Mutating a nanobody against a ribosomal protein acetyltransferase

The target is ribosomal-protein-alanine N-acetyltransferase from Hyphomicrobiales: MSGFLFSKTEFVVNPIAVDDSDVLHEIHKKSFYHAWDDATFSAFLTDPRIFGFTAGPIGKPAKVAGFVLCRLVVDEAEILTIAVHPRFRAKGIGHKLMDAVFRYLYQQRAKELFLDVDENNLAALSLYKSFGFGEVGRRPGYYQTDKGHSDALIMRRTIQQQAG

The starting nanobody, numbered sequentially along its chain: QVQLVESGGGLVQPGGSLRLSCAASGSFVGFKRVGWYRQAPGEQRESVASMNIEGSINYADSVKGRFTISRDNAKNTVALQMNSLKPEDTAVYYCHAEPPFSLRGRAYWGQGTQVTVSS

This is the structural model for those sequences.
Amino acid sequence: MSGFLFSKTEFVVNPIAVDDSDVLHEIHKKSFYHAWDDATFSAFLTDPRIFGFTAGPIGKPAKVAGFVLCRLVVDEAEILTIAVHPRFRAKGIGHKLMDAVFRYLYQQRAKELFLDVDENNLAALSLYKSFGFGEVGRRPGYYQTDKGHSDALIMRRTIQQQAG
Amino acid sequence: QVQLVESGGGLVQPGGSLRLSCAASGSFVGFKRVGWYRQAPGEQRESVASMNIEGSINYADSVKGRFTISRDNAKNTVALQMNSLKPEDTAVYYCHAEPPFSLRGRAYWGQGTQVTVSS
């Protein structure tokens, strides 16, 4: 199979650093109606239970296209937020960020990963199902939408299967 | 465990303002949803305003444009600014928080603070 380079910016994933708070705030603002403020990002980025990843174009390491922020306590993890800058959507960045999360959690011997997702966010649901998440609950009226509110689906994924 | 402490309730004339505050014994950082419910005598407890971890805010229709929920991360508080108060806003107001997954189980509730709007 020959490789044509008609595309397309390739993206690399890096661990989030404390210095990333401003860029994460900027992306979060563009992705959500009411963004977290700088103090919230700073509090997360200094908490040792928090981990995450940025995705950025190869050759432009300071240009962040998306990020994921997670919390790990003992062997249970949760995705706190995941956001992709609108200019970089539909480029597989969510998948790359999720890959990094799972690789880290396998390395840390985590057992479960949880998240909340808008019941109407079909793209995110498709992504999470492709990573083996299943629905385990619901939070009524959790998300603000143009037409009112929608529920969050609570989803869970087992990270490490025990040998039989 | 996280404990929630409300303050700022009281008696106010119609058209007046009150600001409720809710302080957590630990940080609200990481909570899935924080906000306010209220219950008037003989009525069901209803959601008034909430803010989820991703920044979505939800207001009851009866308070939109008059009430504003906010978070003060330096003080680790969630506040409800209540303007243009009406007698029908009279209720006990409860702080409510849904914890991170690692603190599994129940939502946290404050003890409630009385708001009375009366001539």

All structures and binding effects here are computed rather than measured, and may be mistaken.

What does p.Val29Leu + p.Ser56Asp do to the starting nanobody? Prediction: the modelled interaction gets stronger, and this mutant becomes the working design. In CDR1, the longer Leu29 keeps valine's contact with target Phe44 and also reaches Ala43. In CDR2, Asp56 still lies against target Tyr143 and Gln144 and adds a hydrogen bond to the Gln144 backbone. Either mutation could be responsible.

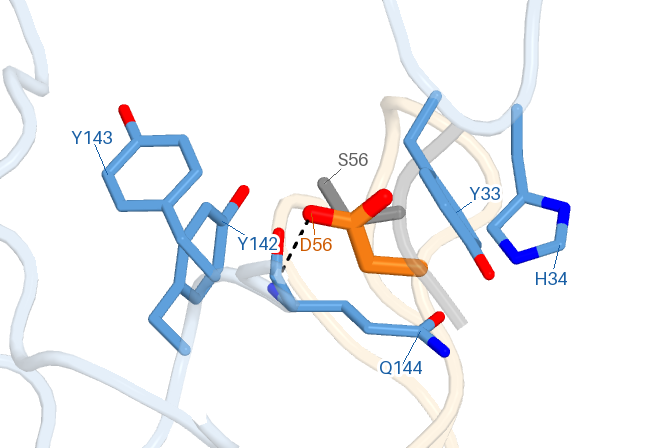
Position 56 in p.Ser56Asp near target Tyr143 and Gln144, with the old side chain gray, the new one orange and target residues blue. Dashes in these pictures mark polar contacts in a single prediction; the text counts only contacts that most of the models share.

How does p.Phe101Val fare in CDR3? Prediction: it diminishes binding, so Phe101 stays. The ring touches target Glu78, Phe114 and Ile154, whereas valine packs only against Phe114, with a backbone hydrogen bond to Glu78. It is probably too small to cover these strand residues.

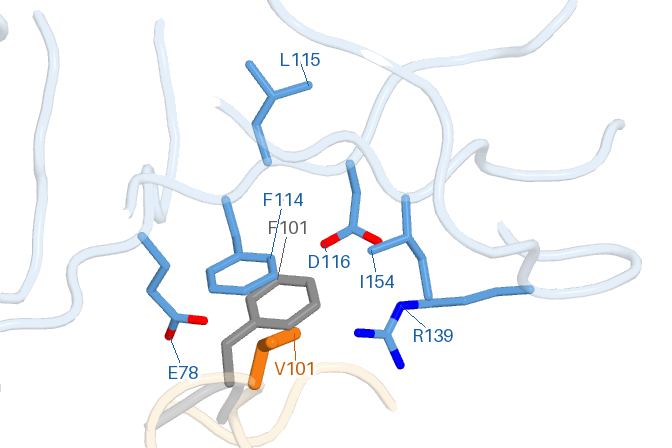
p.Phe101Val with target Glu78, Phe114 and Ile154.

What about p.Arg33Ser + p.Ile57Tyr? Prediction: affinity falls, and neither is kept. Binder Arg33 hydrogen-bonds to the backbone of target Pro140 and rests on Tyr142, while serine makes no lasting contact. Tyr57 keeps a backbone bond to target His149 and adds one to Gln144. Losing arginine is the likelier cause, though the pair cannot be separated.

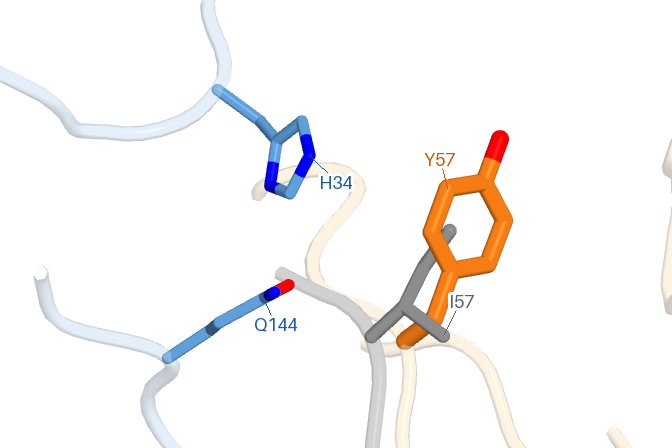
p.Ile57Tyr with target His34 and Gln144.

What happens with p.Pro100Lys? Prediction: it is highly damaging, and proline remains. Pro100 in CDR3 sits against target Arg71. Lysine reaches target Leu80 but brings a positive charge close to that arginine. Repulsion, perhaps with the loss of proline's rigidity, could explain the result.

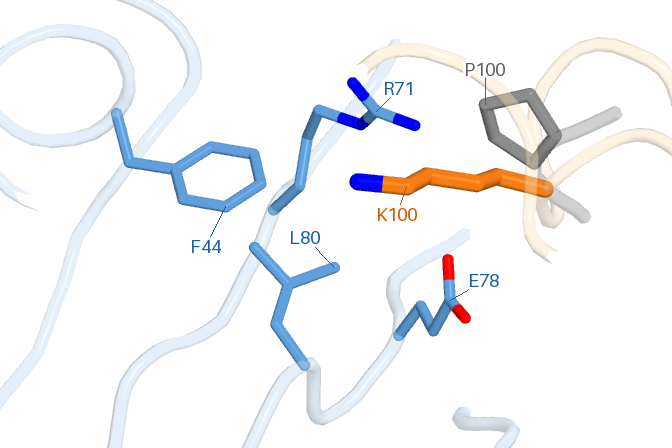
p.Pro100Lys with target Arg71 and Leu80.

How does CDR2 respond to p.Ile53Val + p.Gly55Ser? Prediction: the modelled interaction gets much weaker, and the mutant is dropped. Valine keeps isoleucine's packing and backbone bond with target Trp36, and serine presses on target His34, which glycine only grazes. Nearby, binder residues 54, 57 and 58 lose hydrogen bonds, though Asn58 gains another. The loop may be distorted, but by which mutation is unclear.

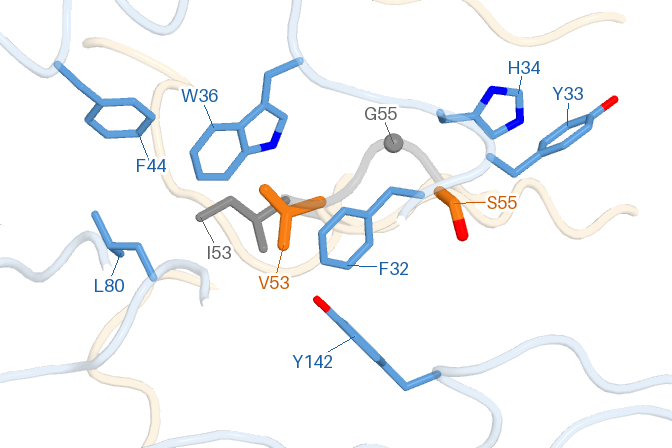
p.Ile53Val + p.Gly55Ser with target His34 and Trp36.

What follows from p.Gly30Trp + p.Glu98Trp? Prediction: affinity falls sharply, and both are discarded. Binder Gly30 lies at the edge of target Phe44 and Arg71, and Glu98 forms a salt bridge with target Arg139. The mutant cannot be placed reliably, so crowding and the missing negative charge are only possible causes.

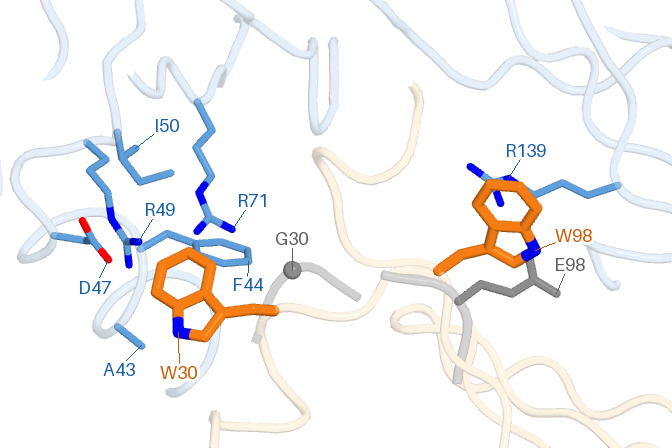
p.Gly30Trp + p.Glu98Trp with target Phe44, Arg71 and Arg139.

And p.Asn52Trp + p.Asn58His? Prediction: the pair greatly diminishes binding, so both asparagines stay. These CDR2 residues hydrogen-bond to the target backbone, Asn52 at Tyr142 and Asn58 at Gly141. Bulkier rings may not fit so near the main chain, but no dependable binding arrangement emerges to show this.

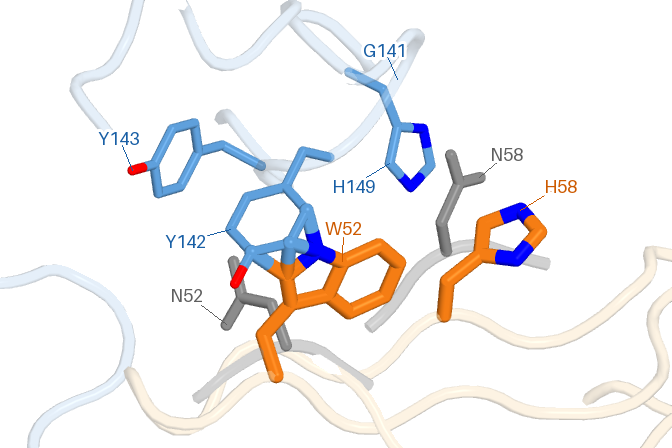
p.Asn52Trp + p.Asn58His with target Gly141, Tyr142 and His149.

What is the effect of p.Glu54Gly? Prediction: it is advantageous, and Gly54 joins the working design. The glutamate hydrogen-bonds to target His28 and touches Phe32, while glycine only brushes target His34 and Trp36. The contacts do not explain the gain. Perhaps a long, charged side chain is costly beside these aromatic rings.

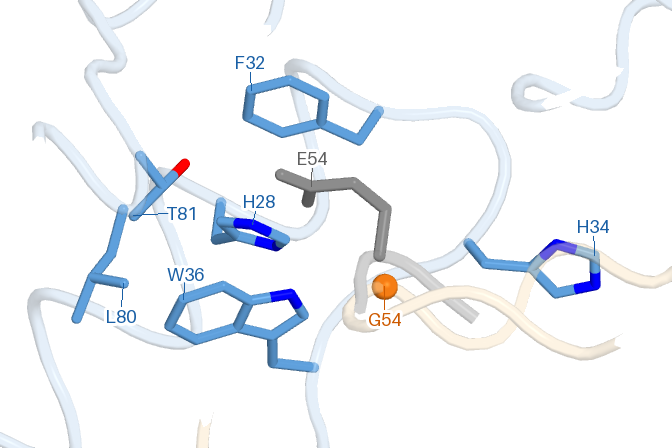
p.Glu54Gly with target His28, Phe32, His34 and Trp36.

How does p.Leu29Trp + p.Arg33Phe do in CDR1? Prediction: it strongly reduces affinity and is set aside. Tryptophan keeps leucine's contact with target Ala43 but loses Phe44. Phenylalanine still lies on target Tyr142 but cannot supply arginine's hydrogen bond to the Pro140 backbone. Both losses may contribute.

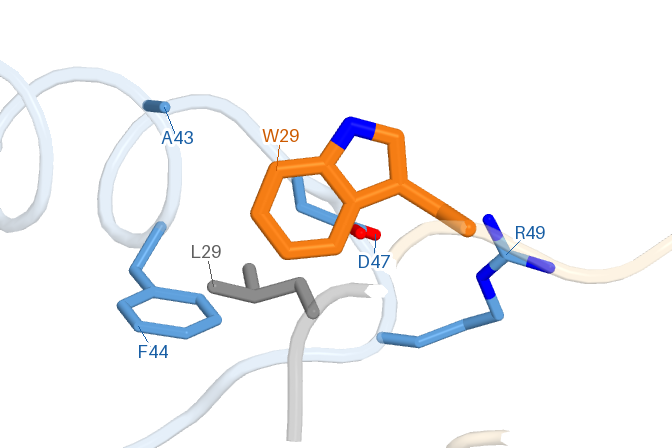
p.Leu29Trp with target Ala43 and Phe44, the old binder overlaid on the new pose.

What does p.Lys32Ile change? Prediction: the modelled interaction weakens greatly, and lysine is retained. Binder Lys32 forms salt bridges with target Glu78 and Asp116. Isoleucine preserves the packing on target Arg139 and the backbone bond to Tyr142, but has no charge to offer the acids, which probably accounts for the drop.

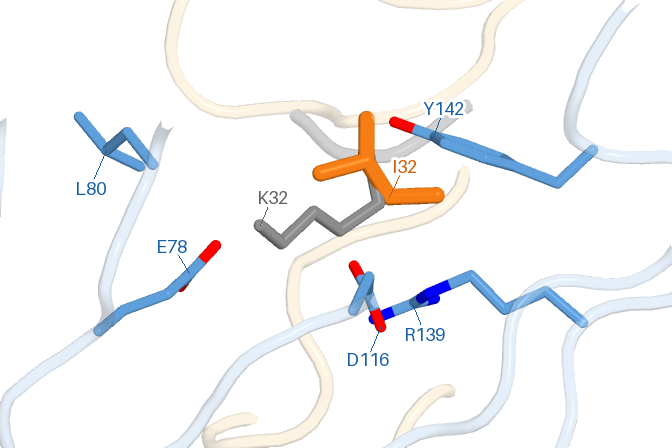
p.Lys32Ile with target Glu78, Asp116, Arg139 and Tyr142.

What comes of p.Leu29Phe + p.Ile57Ala? Prediction: affinity falls, leaving the working design unchanged. Phe29 keeps the contacts with target Ala43 and Phe44 and adds a backbone bond to Arg71. Ala57 holds its backbone bond to target His149 but not to Gln144, and neighboring Asn58 releases target Gly141. A looser CDR2 might outweigh the new contacts, though neither mutation is isolated.

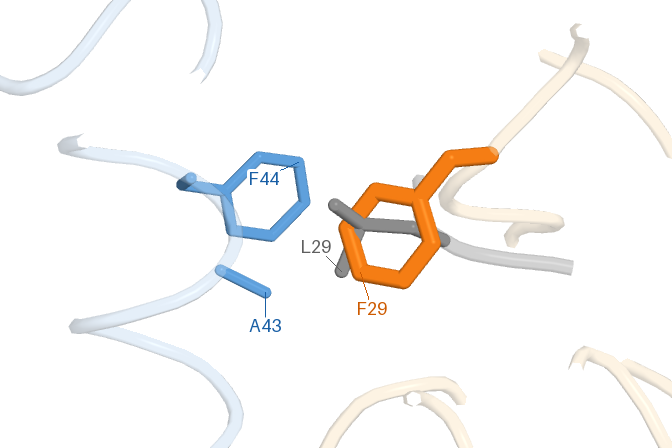
p.Leu29Phe with target Ala43 and Phe44.

How about p.Gly54Pro? Prediction: it is severely damaging, so glycine stays. Proline contacts target Tyr142 instead of skimming His34 and Trp36, and binder Ile57 loses its backbone bond to target His149. The ring restricts backbone angles and may force CDR2 into a less suitable shape.

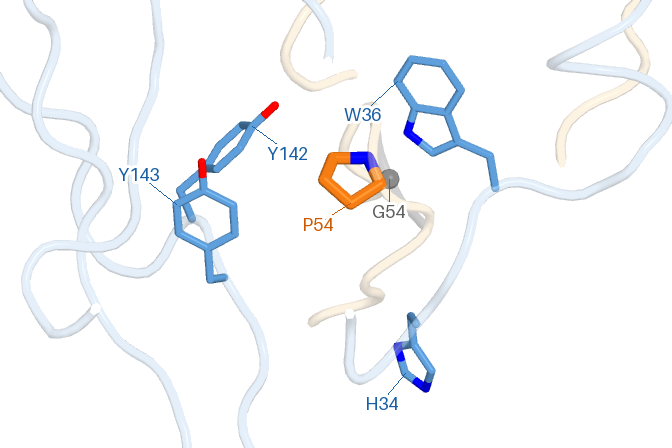
p.Gly54Pro with target His34, Trp36 and Tyr142.

Where does p.Asn52Glu + p.Gly54Asn lead? Prediction: binding diminishes steeply, and the pair is not adopted. No trustworthy pose is found. Glutamate's side chain cannot donate a hydrogen bond to the target Tyr142 backbone as asparagine's can, but this mutant alone cannot assign the loss.

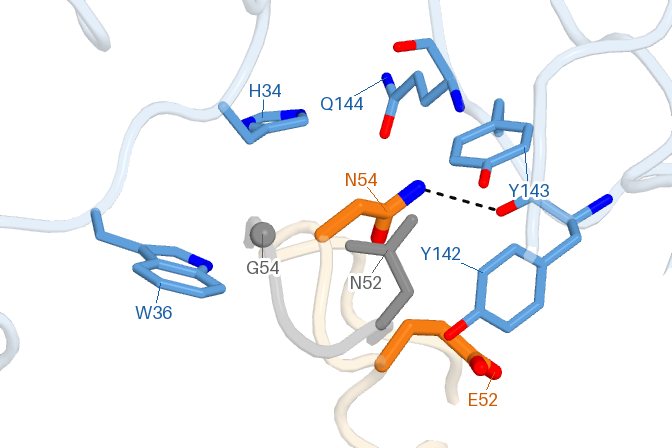
p.Asn52Glu + p.Gly54Asn with target Trp36 and Tyr142.

What does p.Gly30Asp + p.Lys32Arg bring? Prediction: it reduces affinity substantially, and neither is carried forward. Asp30 gains a salt bridge with target Arg49. Arg32 keeps the bridge to target Asp116, but loses Glu78 and sits near the similarly charged Arg139. The nanobody shifts, and its Arg33 and Asn52 lose their bonds to the target backbone. Either mutation could drive that movement.

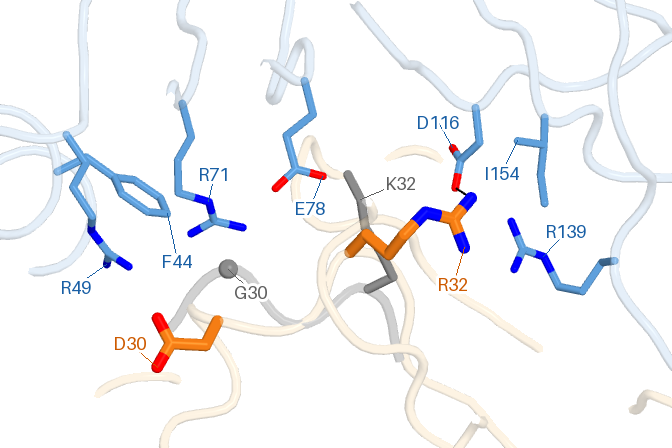
p.Gly30Asp + p.Lys32Arg with target Arg49, Glu78, Asp116 and Arg139.

What does p.Gly54Asn do alone? Prediction: it boosts binding, and Asn54 enters the working design. Where glycine hardly reaches target Trp36, asparagine packs against it and forms a hydrogen bond. A short, neutral, polar group seems to suit this spot, which also implicates p.Asn52Glu in the earlier pair's loss.

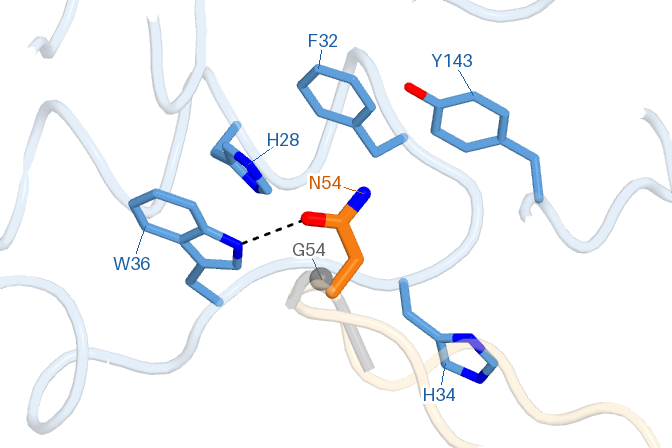
p.Gly54Asn with target His34 and Trp36.

What is the result of p.Asn52Leu? Prediction: affinity drops a long way, and Asn52 is kept. Leucine is similar in size and still touches target Tyr142, but its side chain cannot bond to that residue's backbone. Binder Ile53 and Asn54 also lose their packing on target Trp36. The amide probably helps position the whole loop.

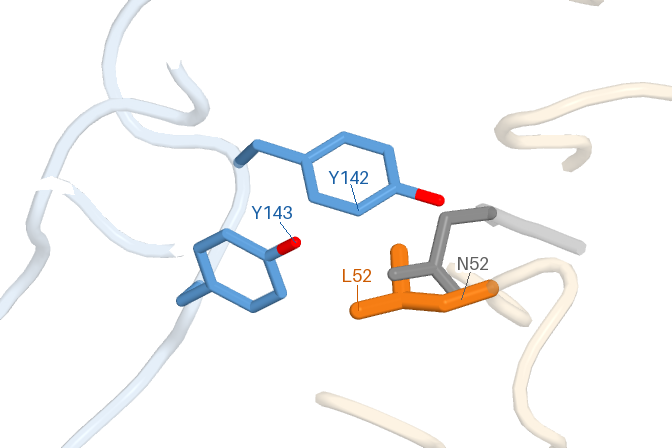
p.Asn52Leu with target Tyr142 and Tyr143.

The best design carries p.Val29Leu + p.Glu54Asn + p.Ser56Asp, with a confidently modelled interface and much higher predicted affinity than the start. Its sequence is: QVQLVESGGGLVQPGGSLRLSCAASGSFLGFKRVGWYRQAPGEQRESVASMNINGDINYADSVKGRFTISRDNAKNTVALQMNSLKPEDTAVYYCHAEPPFSLRGRAYWGQGTQVTVSS

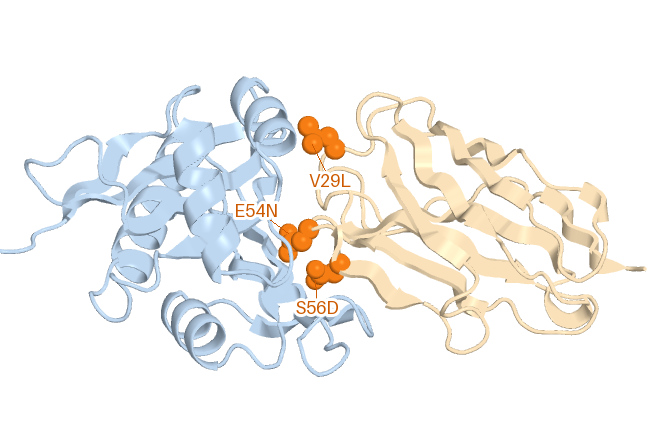
The final complex, with the target pale blue, the binder pale orange and side chains that differ from the start as orange spheres.

The predictions favor a binder that satisfies both the target's charges and its exposed loop backbone. Binder Lys32 pairs with target Glu78 and Asp116, and Glu98 with Arg139. Binder Arg33, Asn52 and Asn58 hydrogen-bond to the backbone from target Pro140 to Tyr142. The evidence is clearest for lysine at 32 and asparagine at 52, as the others change only in pairs.

They also favor an aromatic ring at binder position 101 against target Phe114 and Ile154, proline at 100 beside target Arg71, and a short neutral amide at 54 against target Trp36. Leu29 on the target's Ala43 and Phe44 and Asp56 by its Gln144 are favored together. They argue against positive charge at 100, proline at 54, a small side chain at 101, and trading the polar groups at 32 or 52 for hydrophobic ones.